A lysine in a loop, the kind of residue on which lipoyl domains carry their cofactor, marks one edge of this glutamate-rich site. The target is a lipoyl-binding domain-containing protein from Vagococcus acidifermentans, and the binder is a nanobody. All structures and outcomes here are computed, and none comes from an experiment.

Target sequence: MNDMKQQVTYPQLSQKSDKGMLVAWHKEVGQPVTAGEVLYEVETEKAVHQIESLYSGILAEVLKEEGEELTNGDILALIEEVVS

Starting nanobody: QVQLQESGGGLVQAGGSLRLSCAASERTSNALAMGWFRQGPGKEREFAAAITLKFGHTYYADSVKGRFTISRDNDKNTVYLQMNSLKPDDTAVYYCAALRSLGDYGRLTPSNVAYWGQGTQVTVSS

Folding the sequences together gives this model.
């Protein structure tokens, strides 16, 4: 079970600063997610960025809430990946 | 509990200007933006403008773009709405709002609001 869960990590958006603010989730726990679909939005000094999911599956857990600060590599969620 | 106090509403002729202010009673740590919604006669409350509190990005409804400017003073926990080139259709009660999220693709609705002000009337005569 746990070896099928993928960690959604906050990517490096800039070489200078990776700080951001989580401003929107596009999915709720229990909802299906398709790879390439926008999963969340993050505000940085430069812009609001729409971050796509790398995985398809079920959003199993949310570890960061809207309004929380993010830094590069933070784990925001777990997706239970659908195989086959 | 955060309280939001609007000021600056009133009666103005079409083409005129008003500046609304909204002061928060304390720093809104559970809000990521502040802004304004408005409710015209017989209409639903609709988004007008917002500004994020951390980085200061601004959002405007299409109906007010180019005419309204939102700004902030974080030291005073206050946001301002400069309303220029006012039209009779801008007549509404304007509500200050503290937002808990920006919504999908910046689609702001009342469901994104954590705290509301009491509202201030803006009336634009033709």
């Amino acid at each position: 079970m746990n070896d099928m869960k993928q960690q959604v990590t906050y990517p490096q958006l800039s070489q200078k600063s990776d700080k951001g603010m989580l401003v929107a989730w596009h999915k709720e726990v229990g909802q299906p997610v398709t790879a390439g679909e926008v999963l969340y939005e993050v505000e940085t000094e430069k812009a609001v960025h729409q971050i796509e999911s790398l995985y398809s599956g079920i959003l199993a857990e949310v570890l960061k809430e809207e309004g929380e600060e993010l830094t590069n590599g933070d784990i925001l969620a777990l997706i239970e990946e659908v195989v086959s | 509990q955060v309280q939001l106090q609007e000021s600056g509403g009133g009666l103005v002729q079409a083409g005129g200007s008003l500046r609304l202010s909204c002061a928060a009673s304390e720093r809104t740590s559970n809000a990521l933006a502040m802004g304004w919604f408005r409710q015209g006669p017989g209409k639903e409350r609709e988004f007008a403008a917002a500004i994020t509190l951390k980085f200061g990005h601004t959002y405007y409804a299409d109906s007010v773009k180019g005419r309204f400017t939102i700004s902030r003073d974080n030291d005073k926990n206050t946001v301002y709405l400069q309303m220029n080139s006012l039209k009779p259709d801008d007549t509404a009660v304007y509500y200050c709002a503290a937002l808990r999220s920006l919504g999908d693709y910046g689609r702001l609705t009342p469901s994104n609001v954590a705290y509301w002000g009491q509202g201030t009337q803006v009336t634009v005569s033709s």

Numbering runs sequentially along each chain, without an antibody scheme. At the start, the nanobody's CDR2 lies against target M21, E69 and the stretch from E43 to that lysine, K46. CDR1 touches target V23, while CDR3 meets V23, H26, E41, Q50 and E66. Every change is in the nanobody, and each variant is built on and compared with the reference, the best design so far.

## Position 32

Q: What does L32V do in CDR1?

A: Predicted binding is stronger, and this variant becomes the reference. The leucine rests against target V23, and the valine keeps that contact while also touching E66. A shorter hydrophobic side chain may fit this spot more comfortably.

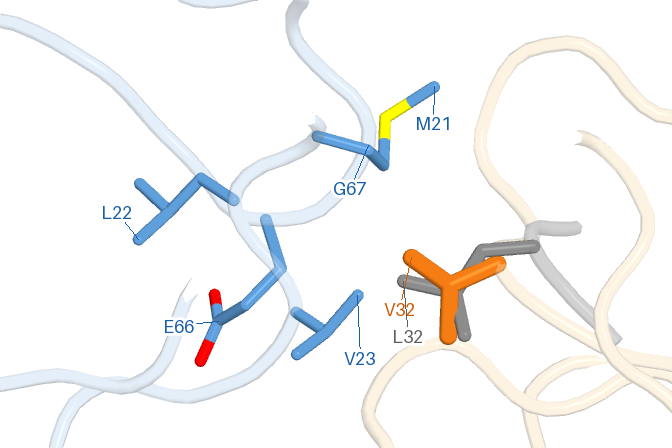
L32V beside target M21, V23 and E66, with the old side chain in gray, the new one in orange and target residues in blue. These views use one predicted model apiece and draw its polar contacts as dashes; the text follows the consensus of the predictions, so the two can differ.

## Position 28

Q: How does T28I, also in CDR1, fare?

A: The predicted effect is neutral, so T28 stays. Neither threonine nor isoleucine makes lasting contact with the target, and the added hydrophobic surface has no evident partner.

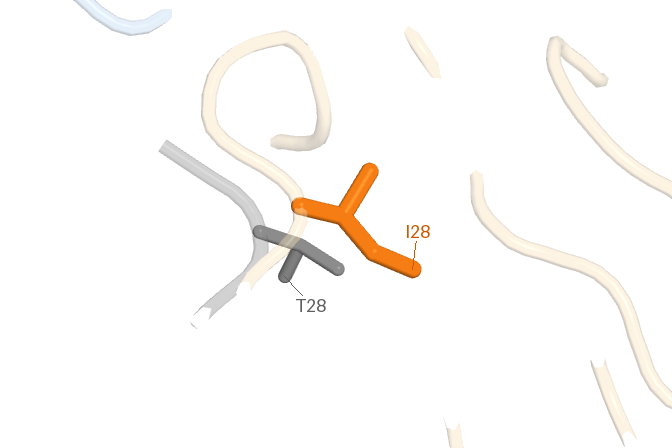
T28I, with no target residue near enough to be drawn.

## Positions 57, 100 and 106

Q: What follows from H57N/R100T/G106Q, spanning CDR2 and CDR3?

A: The combination is computed to be strongly unfavorable and is dropped. The variant has no reliable placement on the target. In the reference, H57 sits against target E43 and A47 and hydrogen-bonds to the backbone of T44 and E45, whereas R100 only grazes target E66 and G106 grazes E41. Losing the histidine is a plausible cause, but it is not tested separately.

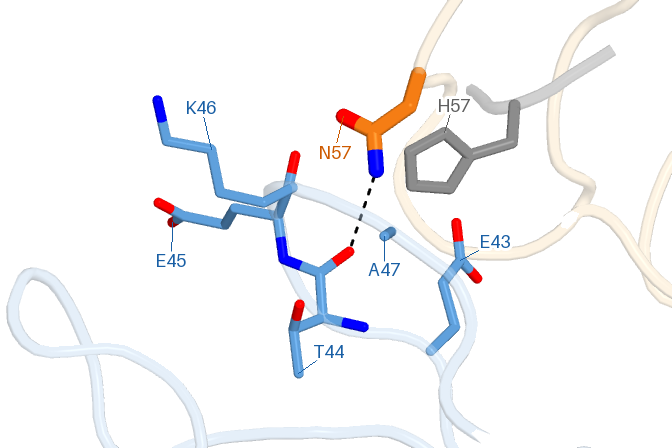
H57N beside the target stretch from E43 to A47.

## Positions 32, 104 and 105

Q: What is the effect of V32I/D104P/Y105F?

A: Predicted binding is about the same, and the reference stands. I32 keeps target V23 and touches M21 in place of E66. In CDR3, P104 leans on target H26 as the aspartate does. F105 retains the tyrosine's contacts with target H26 and Q50 and its backbone hydrogen bond to E41, and adds V38. The tyrosine hydroxyl seems dispensable, although opposing effects could cancel.

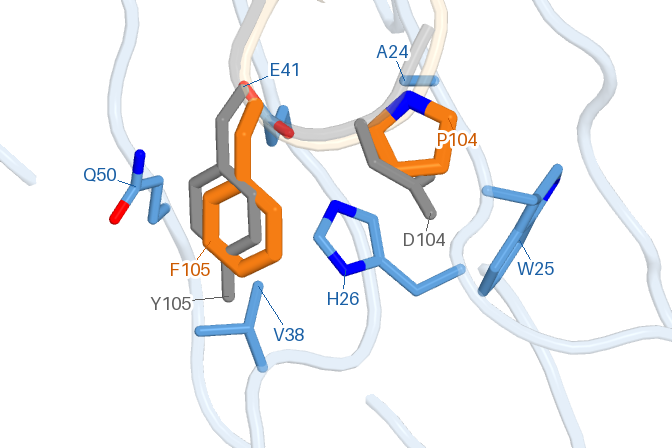
Y105F and D104P near target H26, V38, E41 and Q50.

## Positions 55, 103 and 105

Q: How does the nanobody respond to F55G/G103Y/Y105F?

A: Predicted binding is much weaker, with no dependable bound arrangement, and the changes are discarded. F55G removes a CDR2 ring that covers target E43, T44 and E45. G103Y adds bulk where CDR3 skims target V23, A24 and E41. Either could be responsible, while Y105F is less suspect, having appeared in a neutral variant.

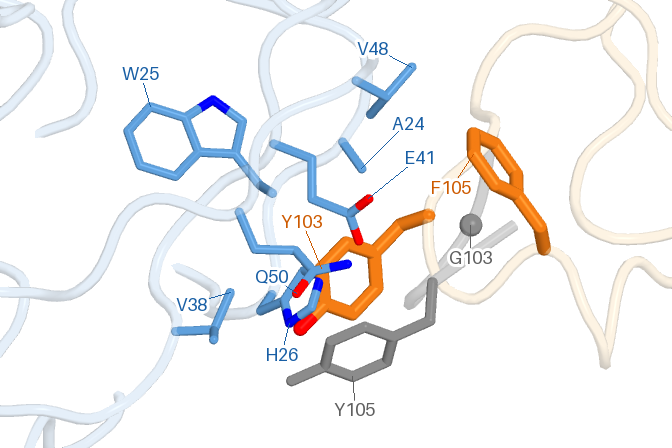
G103Y and Y105F laid onto the earlier design's pose, near target A24, H26, E41 and Q50.

## Proline at 55

Q: What does F55P do alone?

A: The predicted effect is strongly negative, so F55 remains. The phenylalanine lies across target E43 to E45, but the proline variant cannot be placed with confidence. Proline offers no aromatic face and restricts the backbone, so it may cost both packing and the shape of CDR2.

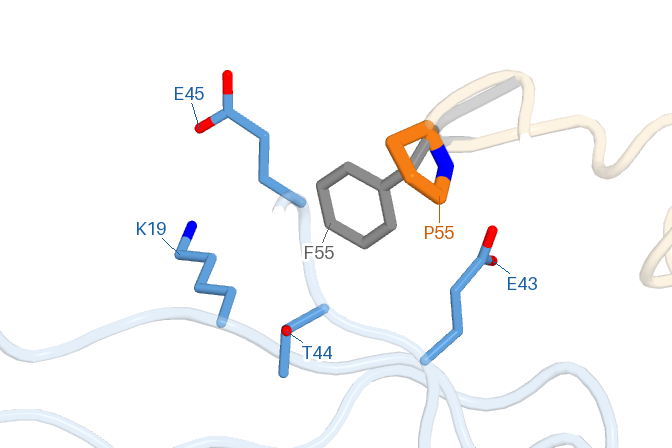
F55P laid onto the earlier design's pose, near target K19, E43, T44 and E45.

## Position 101

Q: What comes of S101N in CDR3?

A: The change is computed to be favorable and joins L32V in the reference. The serine simply touches target E66, while the asparagine also hydrogen-bonds to it. Its amide reaches farther than a serine hydroxyl and is a good donor for a glutamate, which probably explains the gain.

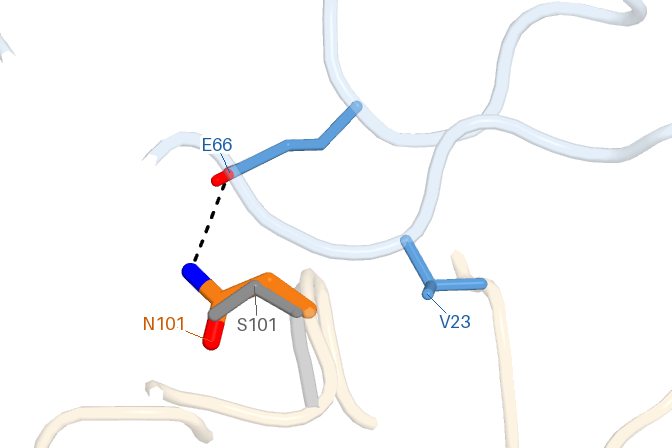
S101N beside target V23 and E66.

## Isoleucine at 55

Q: How does F55I compare with the reference?

A: Predicted binding is far weaker, and the change is left out. The phenylalanine's packing on target E43 to E45 gives way to an uncertain placement of the whole nanobody. Hydrophobicity alone is apparently insufficient: isoleucine lacks a flat ring, and its branch next to the backbone may strain the loop.

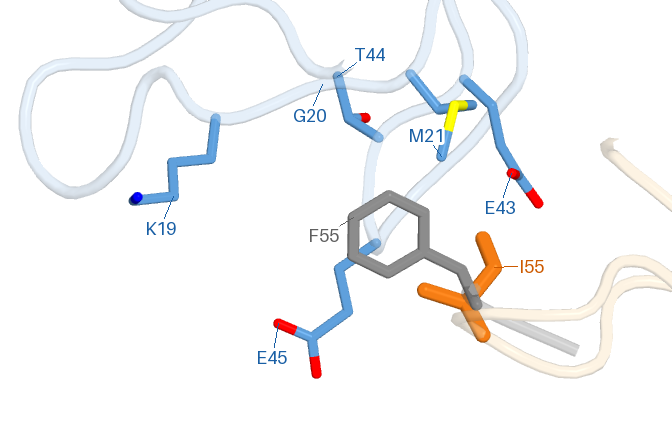
F55I laid onto the earlier design's pose, near target M21, E43, T44 and E45.

## Leucine at 32

Q: What happens with V32L, now that N101 is present?

A: The predicted effect is negative, so V32 stays. Here the valine touches only target V23, while the leucine touches V23 and G67. Valine is thus preferred even without its earlier E66 contact. The contacts do not explain this, though its compact shape may matter.

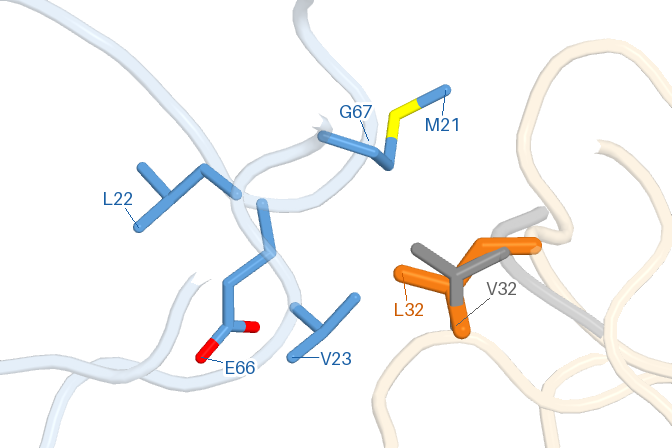
V32L beside target V23, E66 and G67.

## Position 104

Q: What does the charge reversal D104R do?

A: Predicted binding is essentially unchanged, and D104 is retained. Both residues lie against target H26, and the arginine adds a hydrogen bond to its backbone. A positive charge might seem suited to an acidic target, but no salt bridge appears.

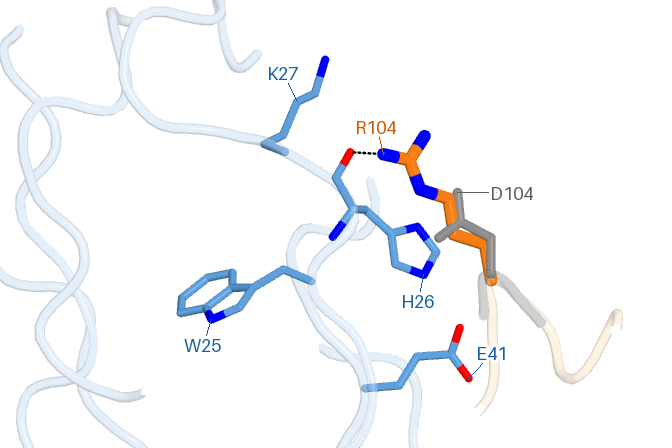
D104R near target W25, H26, K27 and E41.

## Arginine at 105

Q: What is the outcome of Y105R?

A: The change is computed to be neutral and is not adopted. Arginine keeps the contact with target Q50 and the backbone hydrogen bond to E41, but loses the tyrosine's packing on H26 and V38. Nanobody D104 also ends up near the like-charged target E41. The contacts do not show what offsets these apparent costs.

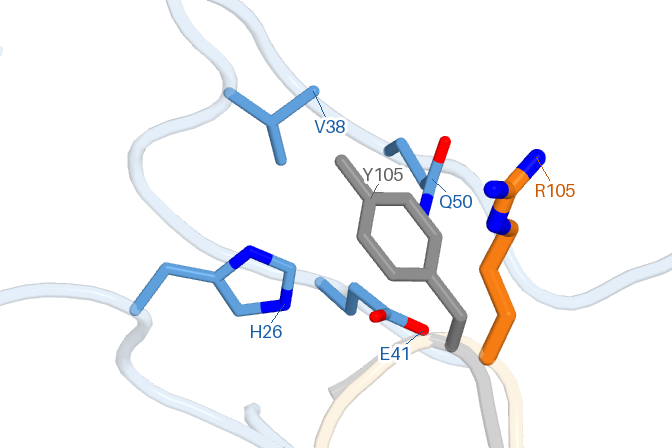
Y105R near target H26, V38, E41 and Q50.

## Positions 55, 104 and 106

Q: How does F55Y/D104R/G106I fare?

A: The predicted effect is positive, and all three changes enter the reference. Y55 covers target E43 to E45 as phenylalanine does, and R104 stays against H26. Where G106 only brushes target E41, I106 packs against V48, a natural hydrophobic pairing. Nanobody H57 also gains packing on target E45. D104R is neutral alone, which hints at the other two changes, but neither is isolated.

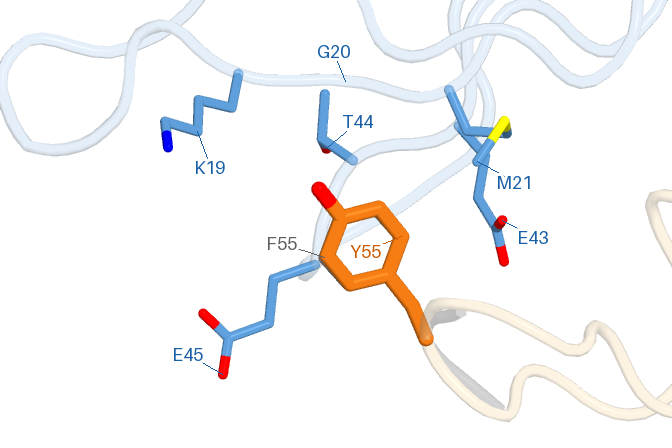
F55Y near target K19, M21, E43, T44 and E45.

## Methionine at 105

Q: What does Y105M do?

A: Predicted binding is weaker, so Y105 is kept. Methionine preserves the contacts with target H26 and Q50 and the backbone hydrogen bond to E41, but loses V38. That loss is not a full explanation, since arginine also gives up V38 without penalty. The flat end groups of tyrosine and arginine may suit this surface better.

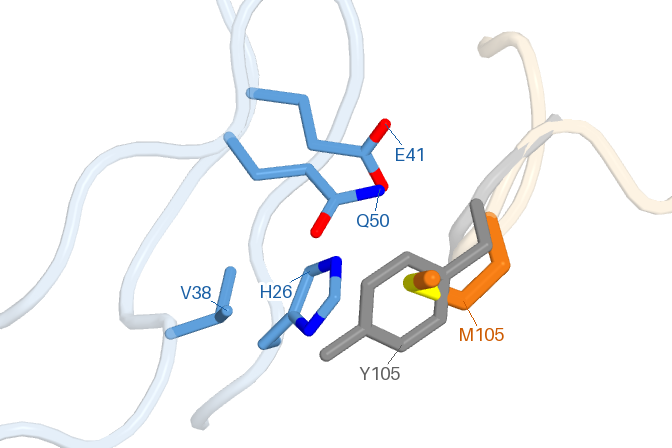
Y105M near target H26, V38, E41 and Q50.

## Position 52

Q: What follows from T52S, which removes a methyl group in CDR2?

A: The change is computed to be highly unfavorable and is rejected. Serine still hydrogen-bonds to target E43 but no longer packs against it. Nanobody H57 loses its hydrogen bond to target E43 and its packing on E45 and A47, instead meeting K46 and bonding to the T44 backbone. Nanobody V32 picks up target M21. The methyl group probably helps hold CDR2 in position.

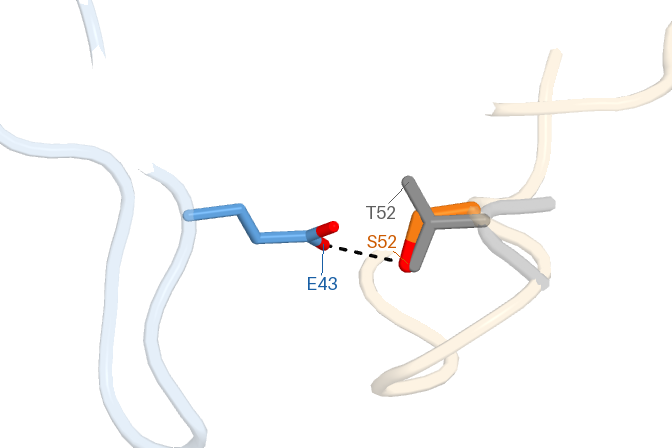
T52S beside target E43.

## Positions 54, 100 and 103

Q: What is the result of K54R/R100Y/G103W?

A: Predicted binding is much weaker, and the reference is unchanged. No trustworthy complex emerges. In the reference, K54 of CDR2 rests on target M21 and forms a salt bridge with E69, while R100 skims target E66 and G103 skims V23, A24 and E41. Arginine preserves the charge at 54, so crowding by tryptophan at 103 is a tempting explanation, though an unproven one.

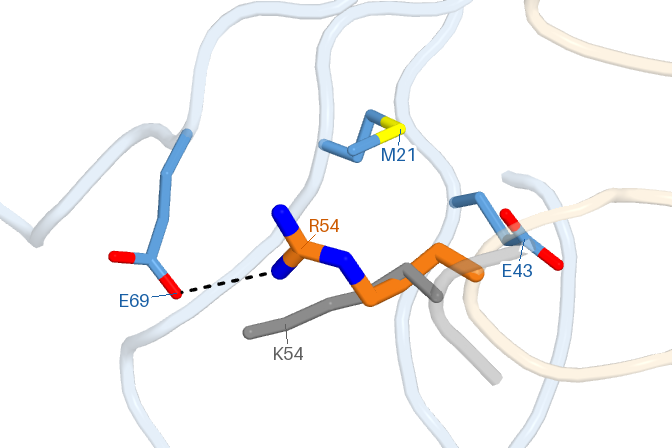
K54R near target M21, E43 and E69.

## Alanine at 55

Q: How does Y55A compare?

A: The predicted effect is negative, so Y55 stays. Alanine touches target E43 but misses T44 and E45. Nanobody H57 trades packing on target E45 for K46, and V32 gains target M21. The ring's coverage appears useful. The penalty is milder than with proline or isoleucine, perhaps because alanine disturbs the loop less, or because the reference has since changed.

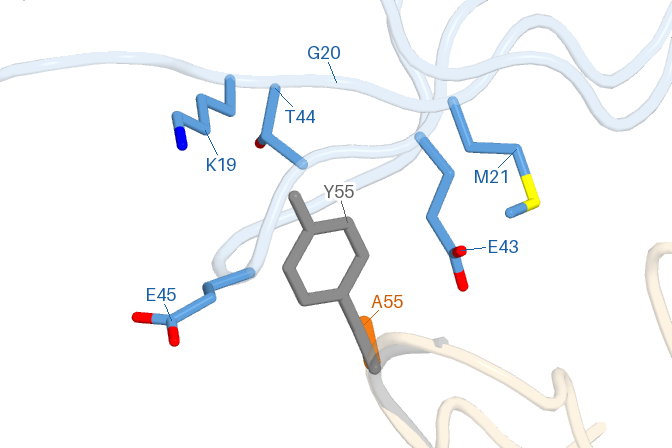
Y55A near target M21, E43, T44 and E45.

## Position 109

Q: What does T109S do in CDR3?

A: Predicted binding stays about level, and T109 remains. Neither residue has a persistent target contact. The same substitution is costly at 52, but here the methyl group has no packing on the target to lose.

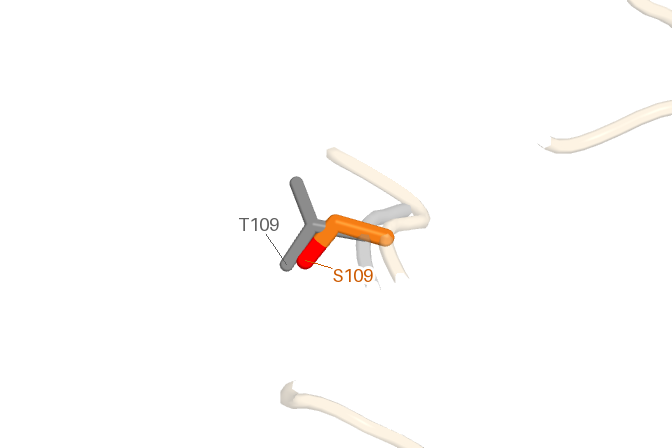
T109S, with no target residue close enough to show.

## Position 103

Q: What comes of G103E alone?

A: It is computed to be very unfavorable and is not kept. Glycine lightly touches target V23, A24 and E41, while glutamate only grazes A24, W25, H26 and E41. Nanobody Y105 loses its backbone hydrogen bond to target E41, I106 leaves V48, and H57 stops packing on E45. Added bulk probably displaces CDR3, as it may with tyrosine and tryptophan, and repulsion from target E41 could contribute.

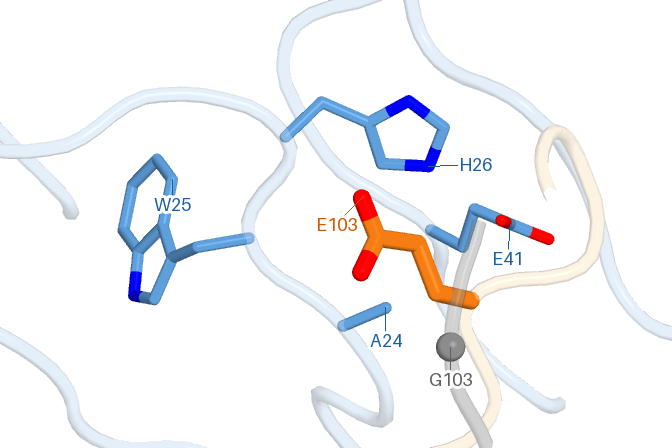
G103E near target A24, W25, H26 and E41.

## Position 28 again

Q: How does T28I fare on the current reference?

A: The predicted effect is again neutral, and T28 stays. With either side chain, the position still has no stable contact with the target.

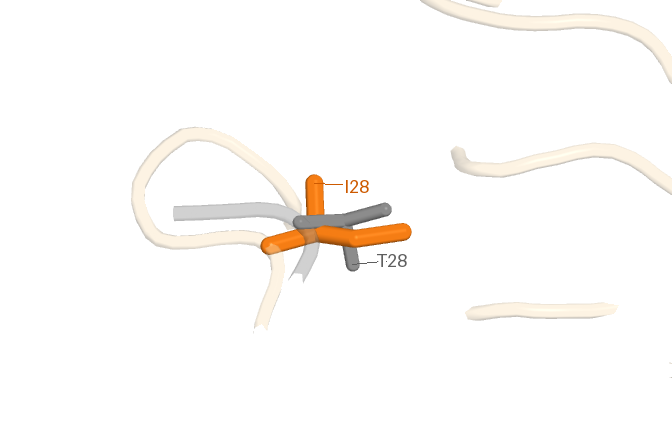
T28I on this reference, with no target residue within drawing range.

## What the predictions favor

The best design carries L32V/F55Y/S101N/D104R/G106I. Its predicted binding is far stronger than that of the start, and its interface is modelled with confidence.

Final nanobody: QVQLQESGGGLVQAGGSLRLSCAASERTSNAVAMGWFRQGPGKEREFAAAITLKYGHTYYADSVKGRFTISRDNDKNTVYLQMNSLKPDDTAVYYCAALRNLGRYIRLTPSNVAYWGQGTQVTVSS

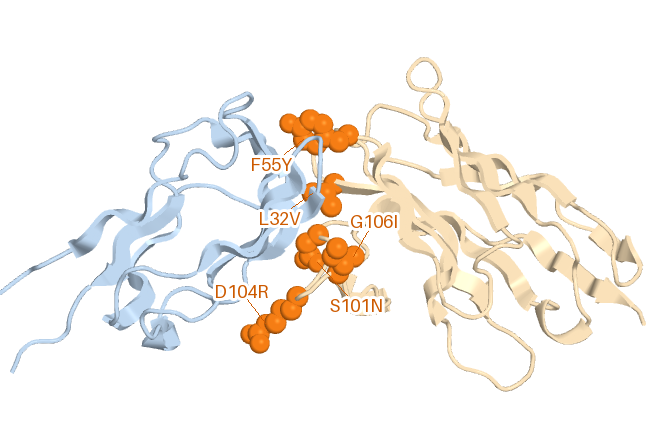
The whole final complex, with the target in pale blue, the binder in pale orange and side chains that differ from the start as orange spheres.

The predictions favor a CDR2 fitted closely around target E43. Nanobody T52 supplies both a hydroxyl and a methyl group, and an aromatic ring at 55 covers target E43 to E45. H57 hydrogen-bonds to target E43 and the E45 backbone, and K54 pairs with target E69, although neither is tested alone.

Target V23 is best met by valine at nanobody position 32, alongside L102, which packs on it and bonds to it backbone to backbone. Target E66 favors a hydrogen-bond donor such as N101. Tyrosine at 105 covers target H26, V38 and Q50, though arginine does about as well, and hydrophobic I106 meets target V48. Position 104 tolerates either charge, while the changes tried at 28 and 109 make no clear difference.

The predictions argue against serine at 52, nonaromatic residues at 55, leucine at 32 and methionine at 105. They also favor keeping glycine at 103, where this target appears to leave little room for a large or acidic side chain.